# Minibinder variants against 7-cyano-7-deazaguanine synthase

The target is 7-cyano-7-deazaguanine synthase from Bacillaceae.

Target sequence: MTRENDSVLVLASGGIDSTALIEYYASKKYKVSALFFDYGQISRTKELQAVRKVCSYYGIKLEEAQLGFTLKNTSGEFIGRNALFITSAFNFLPNNYSKISIGIHSGTPYYDCSKTFVEDFQRIVDGYFEGTVLIDVPFVEFTKGQIIEYCLQENVPINLTYSCENGYEKNCGKCLSCLDRREFLGKSDLM

Starting binder sequence: MKLFIRDGNTYTTPDGWRVIVDDRIYLVTPDGEEIQAYGFAKENTLRAIETNPTYMKRFSKRKFQ

Predicted structure:
């Protein structure tokens, strides 16, 4: 049995990083599907609205999953985050897809945003999928600024994305994620 | 251009935070509180300091309270 080499399930949050990831694969003519997780995060409704717009823009299938628990202090950052999401994605992988992708990059200090984590967790994935499914992380060595530059160069629809951690109708400009977005996009990010 | 001061394994960021990168990783608040940074990776922490030193303050608000 042969898996499609140009097929990927993208773990998508409706933010800039995961939207850039969708563009990356679409520009390479990959078969792309997206998976969104509701795990009780404060911004989940706005994130879902954003990811639906992004997937509609790219003409790709979106799966929406609700995890059966609510994490304490649901700011969207917690220990074990990417391990949880990759494991939860196993049963959403479309038939014959060969890749699960996450939009991790070098601008964070976390282990589960590192190449080492991907190498470690790939061994677990190989135990389940017999080496036929790759955790793919094309932006792992990018800075946030390089991802934004990529988005601008490729005309990624950043205006469809949502960054706010507080769940406001628009990006609030005051939370850590909005400040990060503003730092790299400047005043042109007036949604 | 570097926006941090390095002294051995200690990195002081412009906002007064220190990051100690040894066998384990510690954040030290401007008030002097030491917090072991569980879930950090050494290489990623050093890269984050180098590329966005004010970013360490952002992580402390979420993880170490």
């Amino acid at each position: 049995m042969t898996r499609e080499n140009d097929s990927v399930l993208v773990l998508a949050s409706g933010g800039i990083d995961s939207t850039a990831l969708i563009e990356y694969y679409a520009s390479k003519k990959y078969k792309v599907s997206a998976l969104f997780f509701d795990y009780g995060q404060i911004s989940r409704t706005k994130e879902l609205q954003a990811v639906r717009k992004v997937c509609s823009y790219y003409g790709i299938k979106l799966e929406e999953a609700q995890l059966g628990f609510t994490l304490k202090n649901t700011s969207g950052e917690f220990i074990g985050r990417n391990a949880l999401f990759i494991t939860s994605a196993f049963n959403f992988l479309p038939n014959n897809y060969s890749k699960i992708s996450i939009g991790i990059h070098s601008g964070t200090p976390y282990y589960d945003c590192s190449k080492t984590f991907v190498e470690d967790f790939q061994r677990i994935v190989d135990g389940y999928f017999e080496g036929t499914v790759l955790i793919d992380v094309p932006f792992v060595e990018f800075t946030k600024g390089q991802i934004i530059e990529y988005c601008l160069q490729e005309n990624v629809p950043i205006n469809l994305t949502y960054s706010c951690e507080n769940g406001y109708e628009k990006n609030c400009g005051k939370c850590l994620s909005c400040l990060d977005r503003r730092e790299f996009l400047g005043k042109s990010d007036l949604m | 251009m570097k926006l941090f001061i390095r002294d051995g394994n200690t990195y002081t960021t412009p906002d007064g935070w220190r990051v100690i990168v040894d066998d384990r990783i510690y954040l030290v608040t401007p008030d002097g509180e030491e917090i072991q940074a569980y879930g950090f990776a050494k290489e990623n922490t050093l890269r984050a300091i180098e590329t966005n030193p004010t970013y360490m303050k952002r992580f402390s608000k979420r993880k170490f309270q």

All structures and binding outcomes are computational predictions, not measurements.

## N44->L

N44->L is predicted to hurt binding greatly relative to the starting binder, the initial baseline. In binder helix 1, N44 hydrogen-bonds to the backbone of target T108 and C113 and rests against P109 and S114. With leucine, no reliable complex emerges, probably because its hydrocarbon side chain cannot supply those bonds.

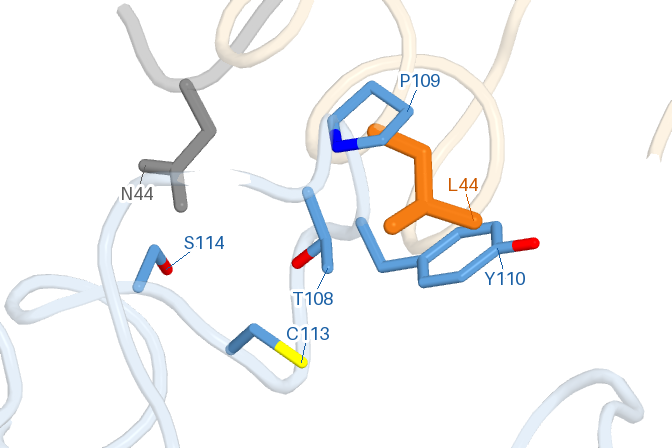
N44->L overlaid on the baseline pose, with the old side chain gray, the new one orange, and target T108, P109, C113 and S114 blue. Each close-up shows one of several predicted models, with close polar atoms joined by dashes; the text goes by what most predictions agree on, which may be fewer bonds.

## R47->K

The R47->K design is a better predicted binder and becomes the baseline. Both side chains lie against target S106 from helix 1, so the local contact does not explain the gain. Elsewhere, binder Y55 adds a hydrogen bond to target E77, and binder R58 adds a salt bridge to target E165 and a hydrogen bond to S177, which may contribute.

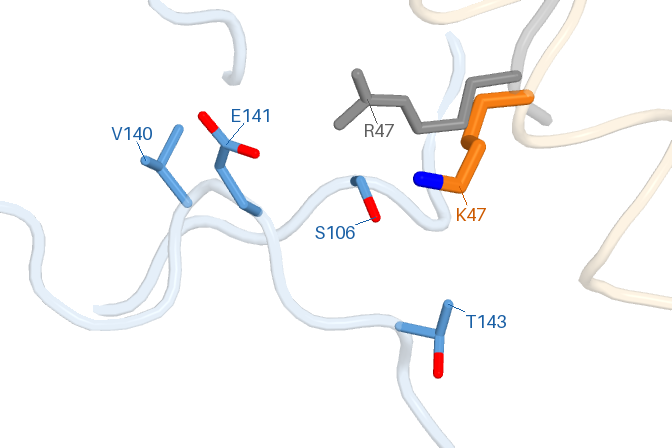
R47->K beside target S106, V140, E141 and T143.

## K47->E

With K47->E, the binder is expected to bind less tightly, so K47 stays. Glutamate still meets target S106, but binder T54 loses its contact with target D180. The reversed charge may be unfavorable near the acidic target residue E141.

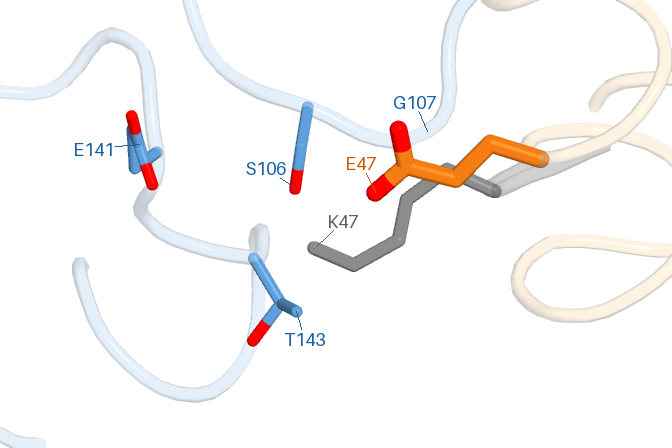
K47->E beside target S106, G107, E141 and T143.

## N52->Q

The predicted grip on the target loosens sharply with N52->Q. From the loop between the binder helices, N52 hydrogen-bonds to the backbone of target G107 and contacts F184. Glutamine yields no dependable binding arrangement, suggesting that one extra methylene carries the amide out of position.

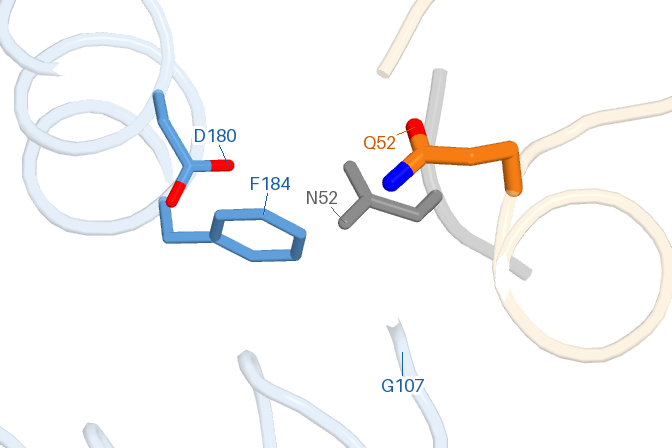
N52->Q overlaid on the baseline pose near target G107, D180 and F184.

## T51->W

T51->W hurts predicted binding. In binder helix 1, threonine contacts target T143, while tryptophan also reaches S106. Binder K47 trades its S106 contact for a salt bridge with target E141, binder T45 loses a hydrogen bond to the target P109 backbone, and binder T54 leaves target D180. The bulky ring appears to disturb more than it adds.

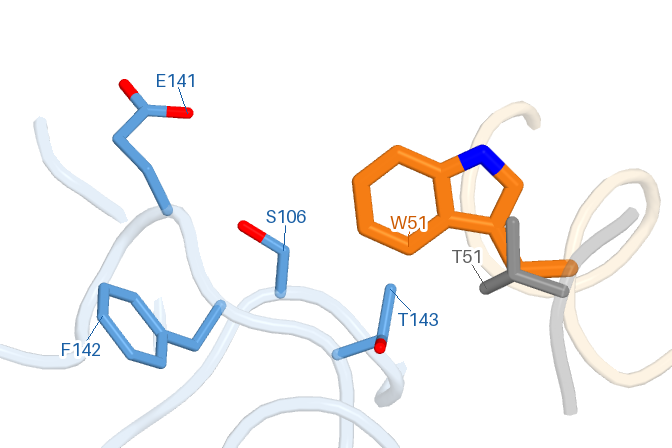
T51->W beside target S106, E141, F142 and T143.

## P53->Y

The P53->Y design is a far worse predicted binder than the baseline. P53, at the start of binder helix 2, only grazes target E183, yet the tyrosine variant cannot be placed reliably on the target. That slight contact does not explain the loss; proline's rigid backbone may help position the neighboring N52.

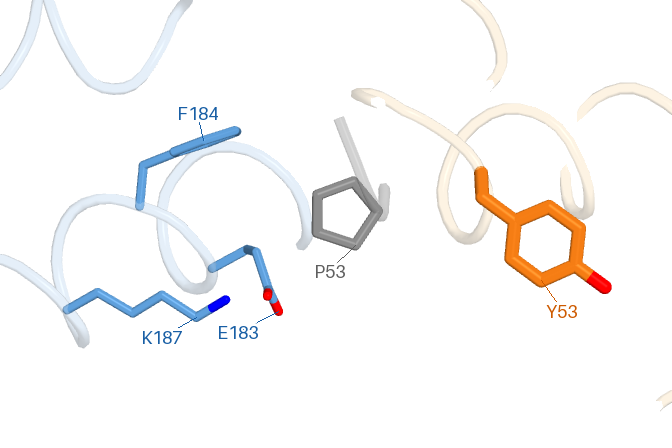
P53->Y overlaid on the baseline pose near target E183, F184 and K187.

## N44->Q

With N44->Q, the binder is expected to bind far less tightly, and no well-defined complex forms. Glutamine retains the amide through which N44 bonds to the backbone of target T108 and C113. Having a donor is therefore probably insufficient unless its geometry also fits this loop.

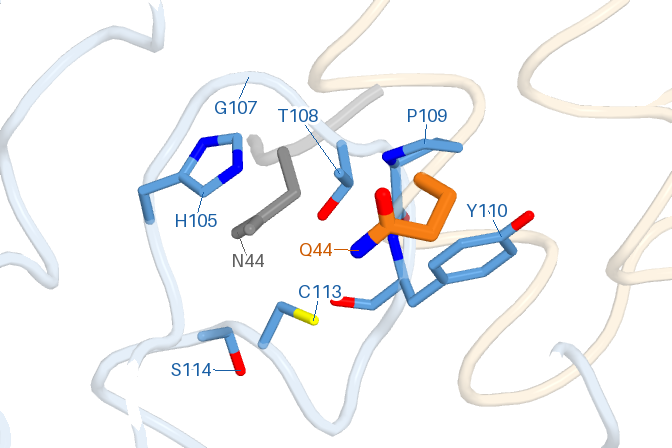
N44->Q overlaid on the baseline pose near target H105, T108, P109 and C113.

## F59->L

The modelled grip tightens with F59->L, and the baseline becomes R47->K/F59->L. Leucine in binder helix 2 keeps phenylalanine's contact with target P109. Binder N52 gains a hydrogen bond to target D180, and binder Y55 settles against target L176 and D180, although binder T45 and A48 lose their contacts with P109. The smaller hydrophobic side chain may let helix 2 seat better.

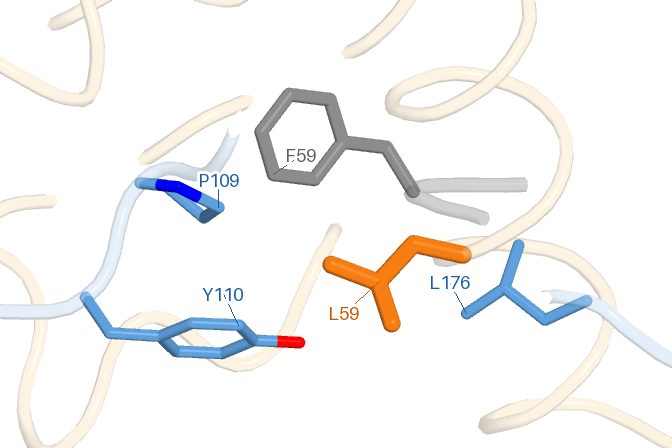
F59->L beside target P109, Y110 and L176.

## M56->V

M56->V is predicted to hurt binding severely. Methionine reaches from binder helix 2 to target P109, whereas valine makes no lasting target contact. Binder P53 and T54 gain contacts, but binder Y38, A41 and N52 lose theirs with target I79, Y111 and D180, respectively. Valine is probably too short, and its branching also suits a helix less well.

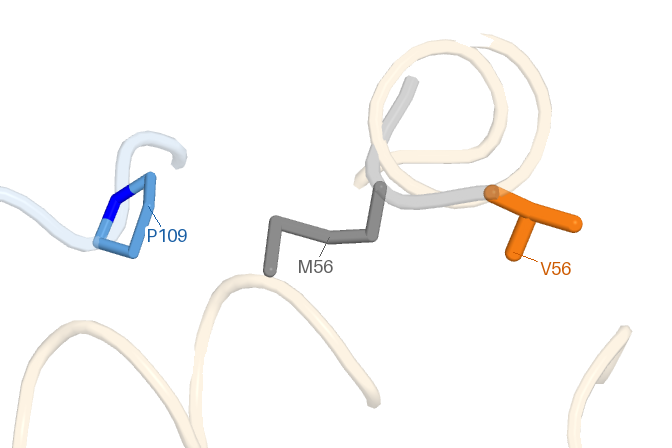
M56->V beside target P109.

## Y55->F

The Y55->F design is a much poorer predicted binder than the baseline. Y55 in binder helix 2 sits against target T108, L176 and D180 and hydrogen-bonds to Y110. Phenylalanine contacts target P109 instead, the binder shifts, and its N52 loses hold of target D180 and F184. Since only the hydroxyl is removed, its bond likely anchors the ring.

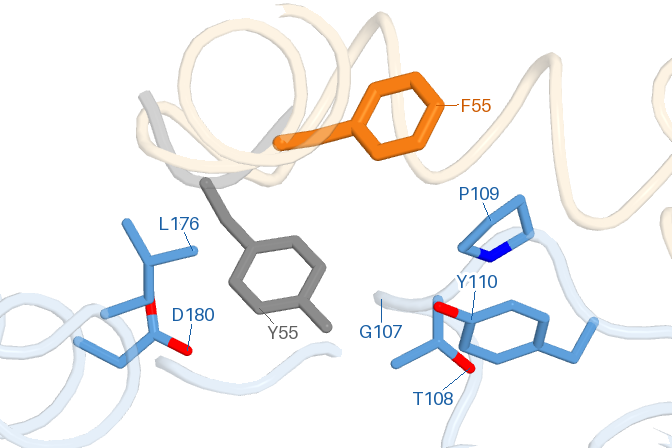
Y55->F beside target T108, P109, Y110, L176 and D180.

## N44->K

With N44->K, the binder is expected to bind more tightly, and the change joins the baseline. Lysine keeps the bonds to the backbone of target T108 and C113, adds one to that of H105, and lies against C113 as well as P109 and S114. Its flexible chain plausibly places the charged amino group among several backbone carbonyls. Binder L59 also gains target Y110 and L176, while binder Y38 leaves target I79.

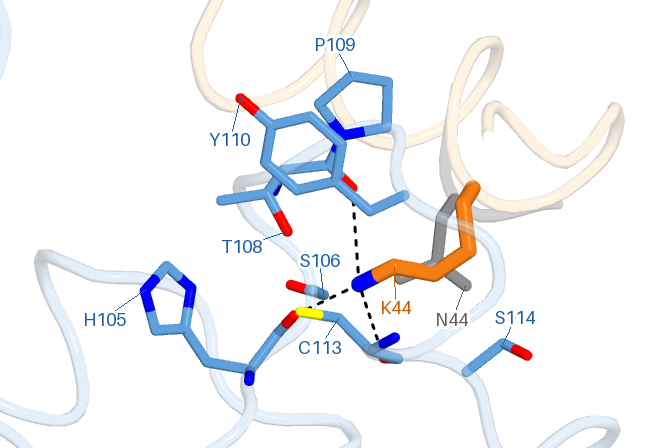
N44->K beside target H105, T108, P109, C113 and S114.

## T54->E

The predicted grip loosens greatly with T54->E. Both side chains only brush target E183 from binder helix 2. Binder L59 loses target Y110, while binder Y38 and R58 gain target I79 and L176, respectively. These exchanges hardly explain so large a loss, though repulsion from target E183 and D180 is a possible cause.

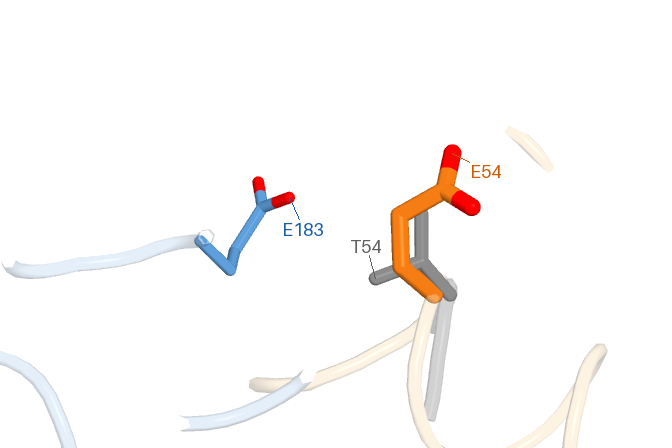
T54->E beside target E183.

## N52->E

N52->E badly hurts predicted binding, leaving no trustworthy placement on the target. In this baseline, binder N52 hydrogen-bonds to target D180 and the G107 backbone, and contacts F184. Glutamate is longer, lacks the amide donor and would bring negative charge toward D180, any of which could matter.

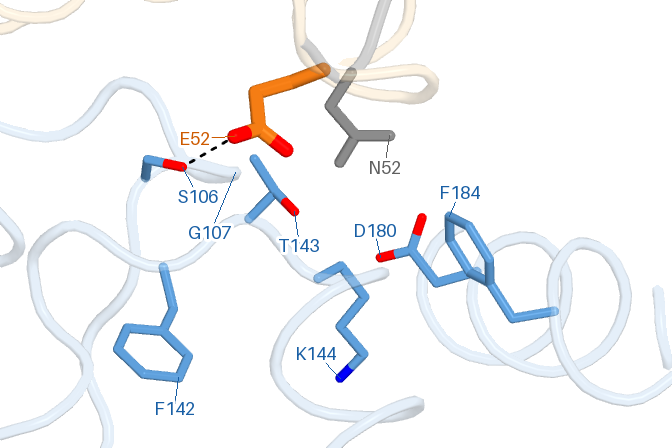
N52->E overlaid on the baseline pose near target G107, K144, D180 and F184.

## A48->F

The A48->F design is a far worse predicted binder than the baseline. Alanine in binder helix 1 fits against target T108. Phenylalanine also reaches P109, but the binder moves, and its K47, T51 and N52 lose interactions with target S106, T143 and G107, respectively. New contacts from binder Y38, R58 and R62 do not compensate, suggesting too little room for a ring.

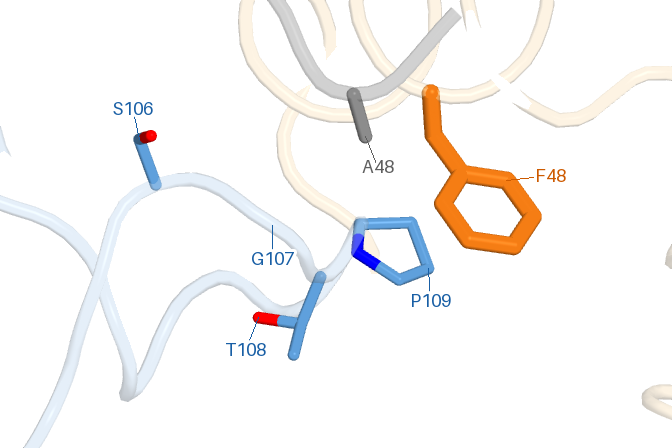
A48->F beside target S106, G107, T108 and P109.

## K44->H

With K44->H, the binder is expected to bind much less tightly. Histidine keeps the bonds to the backbone of target T108 and C113 and adds contact with S106, but loses the bond to H105. A rigid, mostly neutral ring probably matches these carbonyls less well than lysine's charged tip.

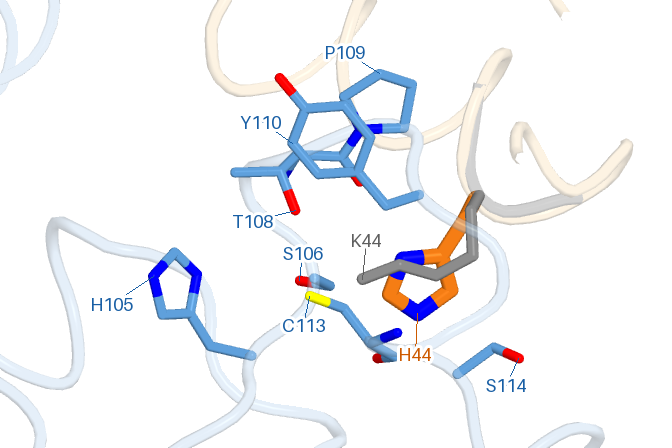
K44->H beside target H105, S106, T108 and C113.

## N52->K

The modelled grip loosens drastically with N52->K. Asparagine's bonds to target G107 and D180 give way to no credible bound arrangement, even though lysine's charge could complement D180. Glutamine, glutamate and lysine are all longer than asparagine, which points to a need for a short side chain regardless of charge.

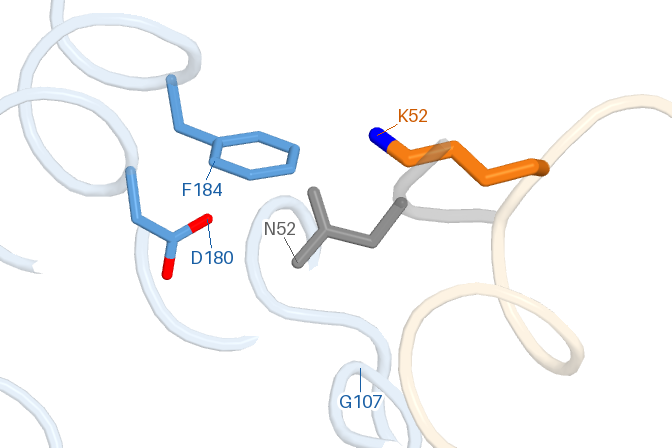
N52->K overlaid on the baseline pose near target G107, D180 and F184.

## N44->K/R47->K/F59->L

The best design carries N44->K/R47->K/F59->L and is predicted to bind far better than the starting binder, with a confidently modelled interface.

Final binder sequence: MKLFIRDGNTYTTPDGWRVIVDDRIYLVTPDGEEIQAYGFAKEKTLKAIETNPTYMKRLSKRKFQ

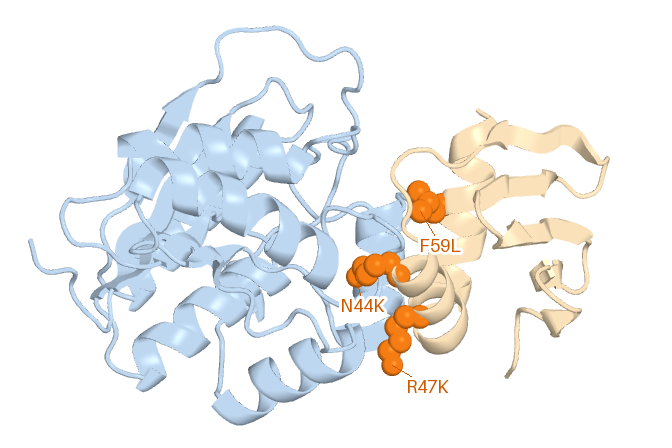
The final complex, with the target pale blue, the binder pale orange, and side chains that differ from the start as orange spheres.

The predictions favor a binder that closely follows the target loop from H105 to S114. Binder G39 and A41 pair backbone to backbone with target Y111 and P109, and binder F40 covers P109 and Y110, although none of these is varied. At binder position 44, donors must fit the target backbone: lysine does best and asparagine serves, while leucine, glutamine and histidine fare poorly. Further along helix 1, the preferences are lysine at 47, a small residue at 48 and threonine over tryptophan at 51.

Beyond that helix, the predictions favor the short amide of binder N52, proline at 53 and the hydroxyl-bearing ring of Y55. Hydrophobic contact with target P109 is best supplied by a long methionine at 56 and leucine rather than phenylalanine at 59. The binder changes to avoid are glutamate at 47 or 54 near acidic target residues, large aromatics at 48, 51 or 53, a longer side chain at 52, and valine at 56.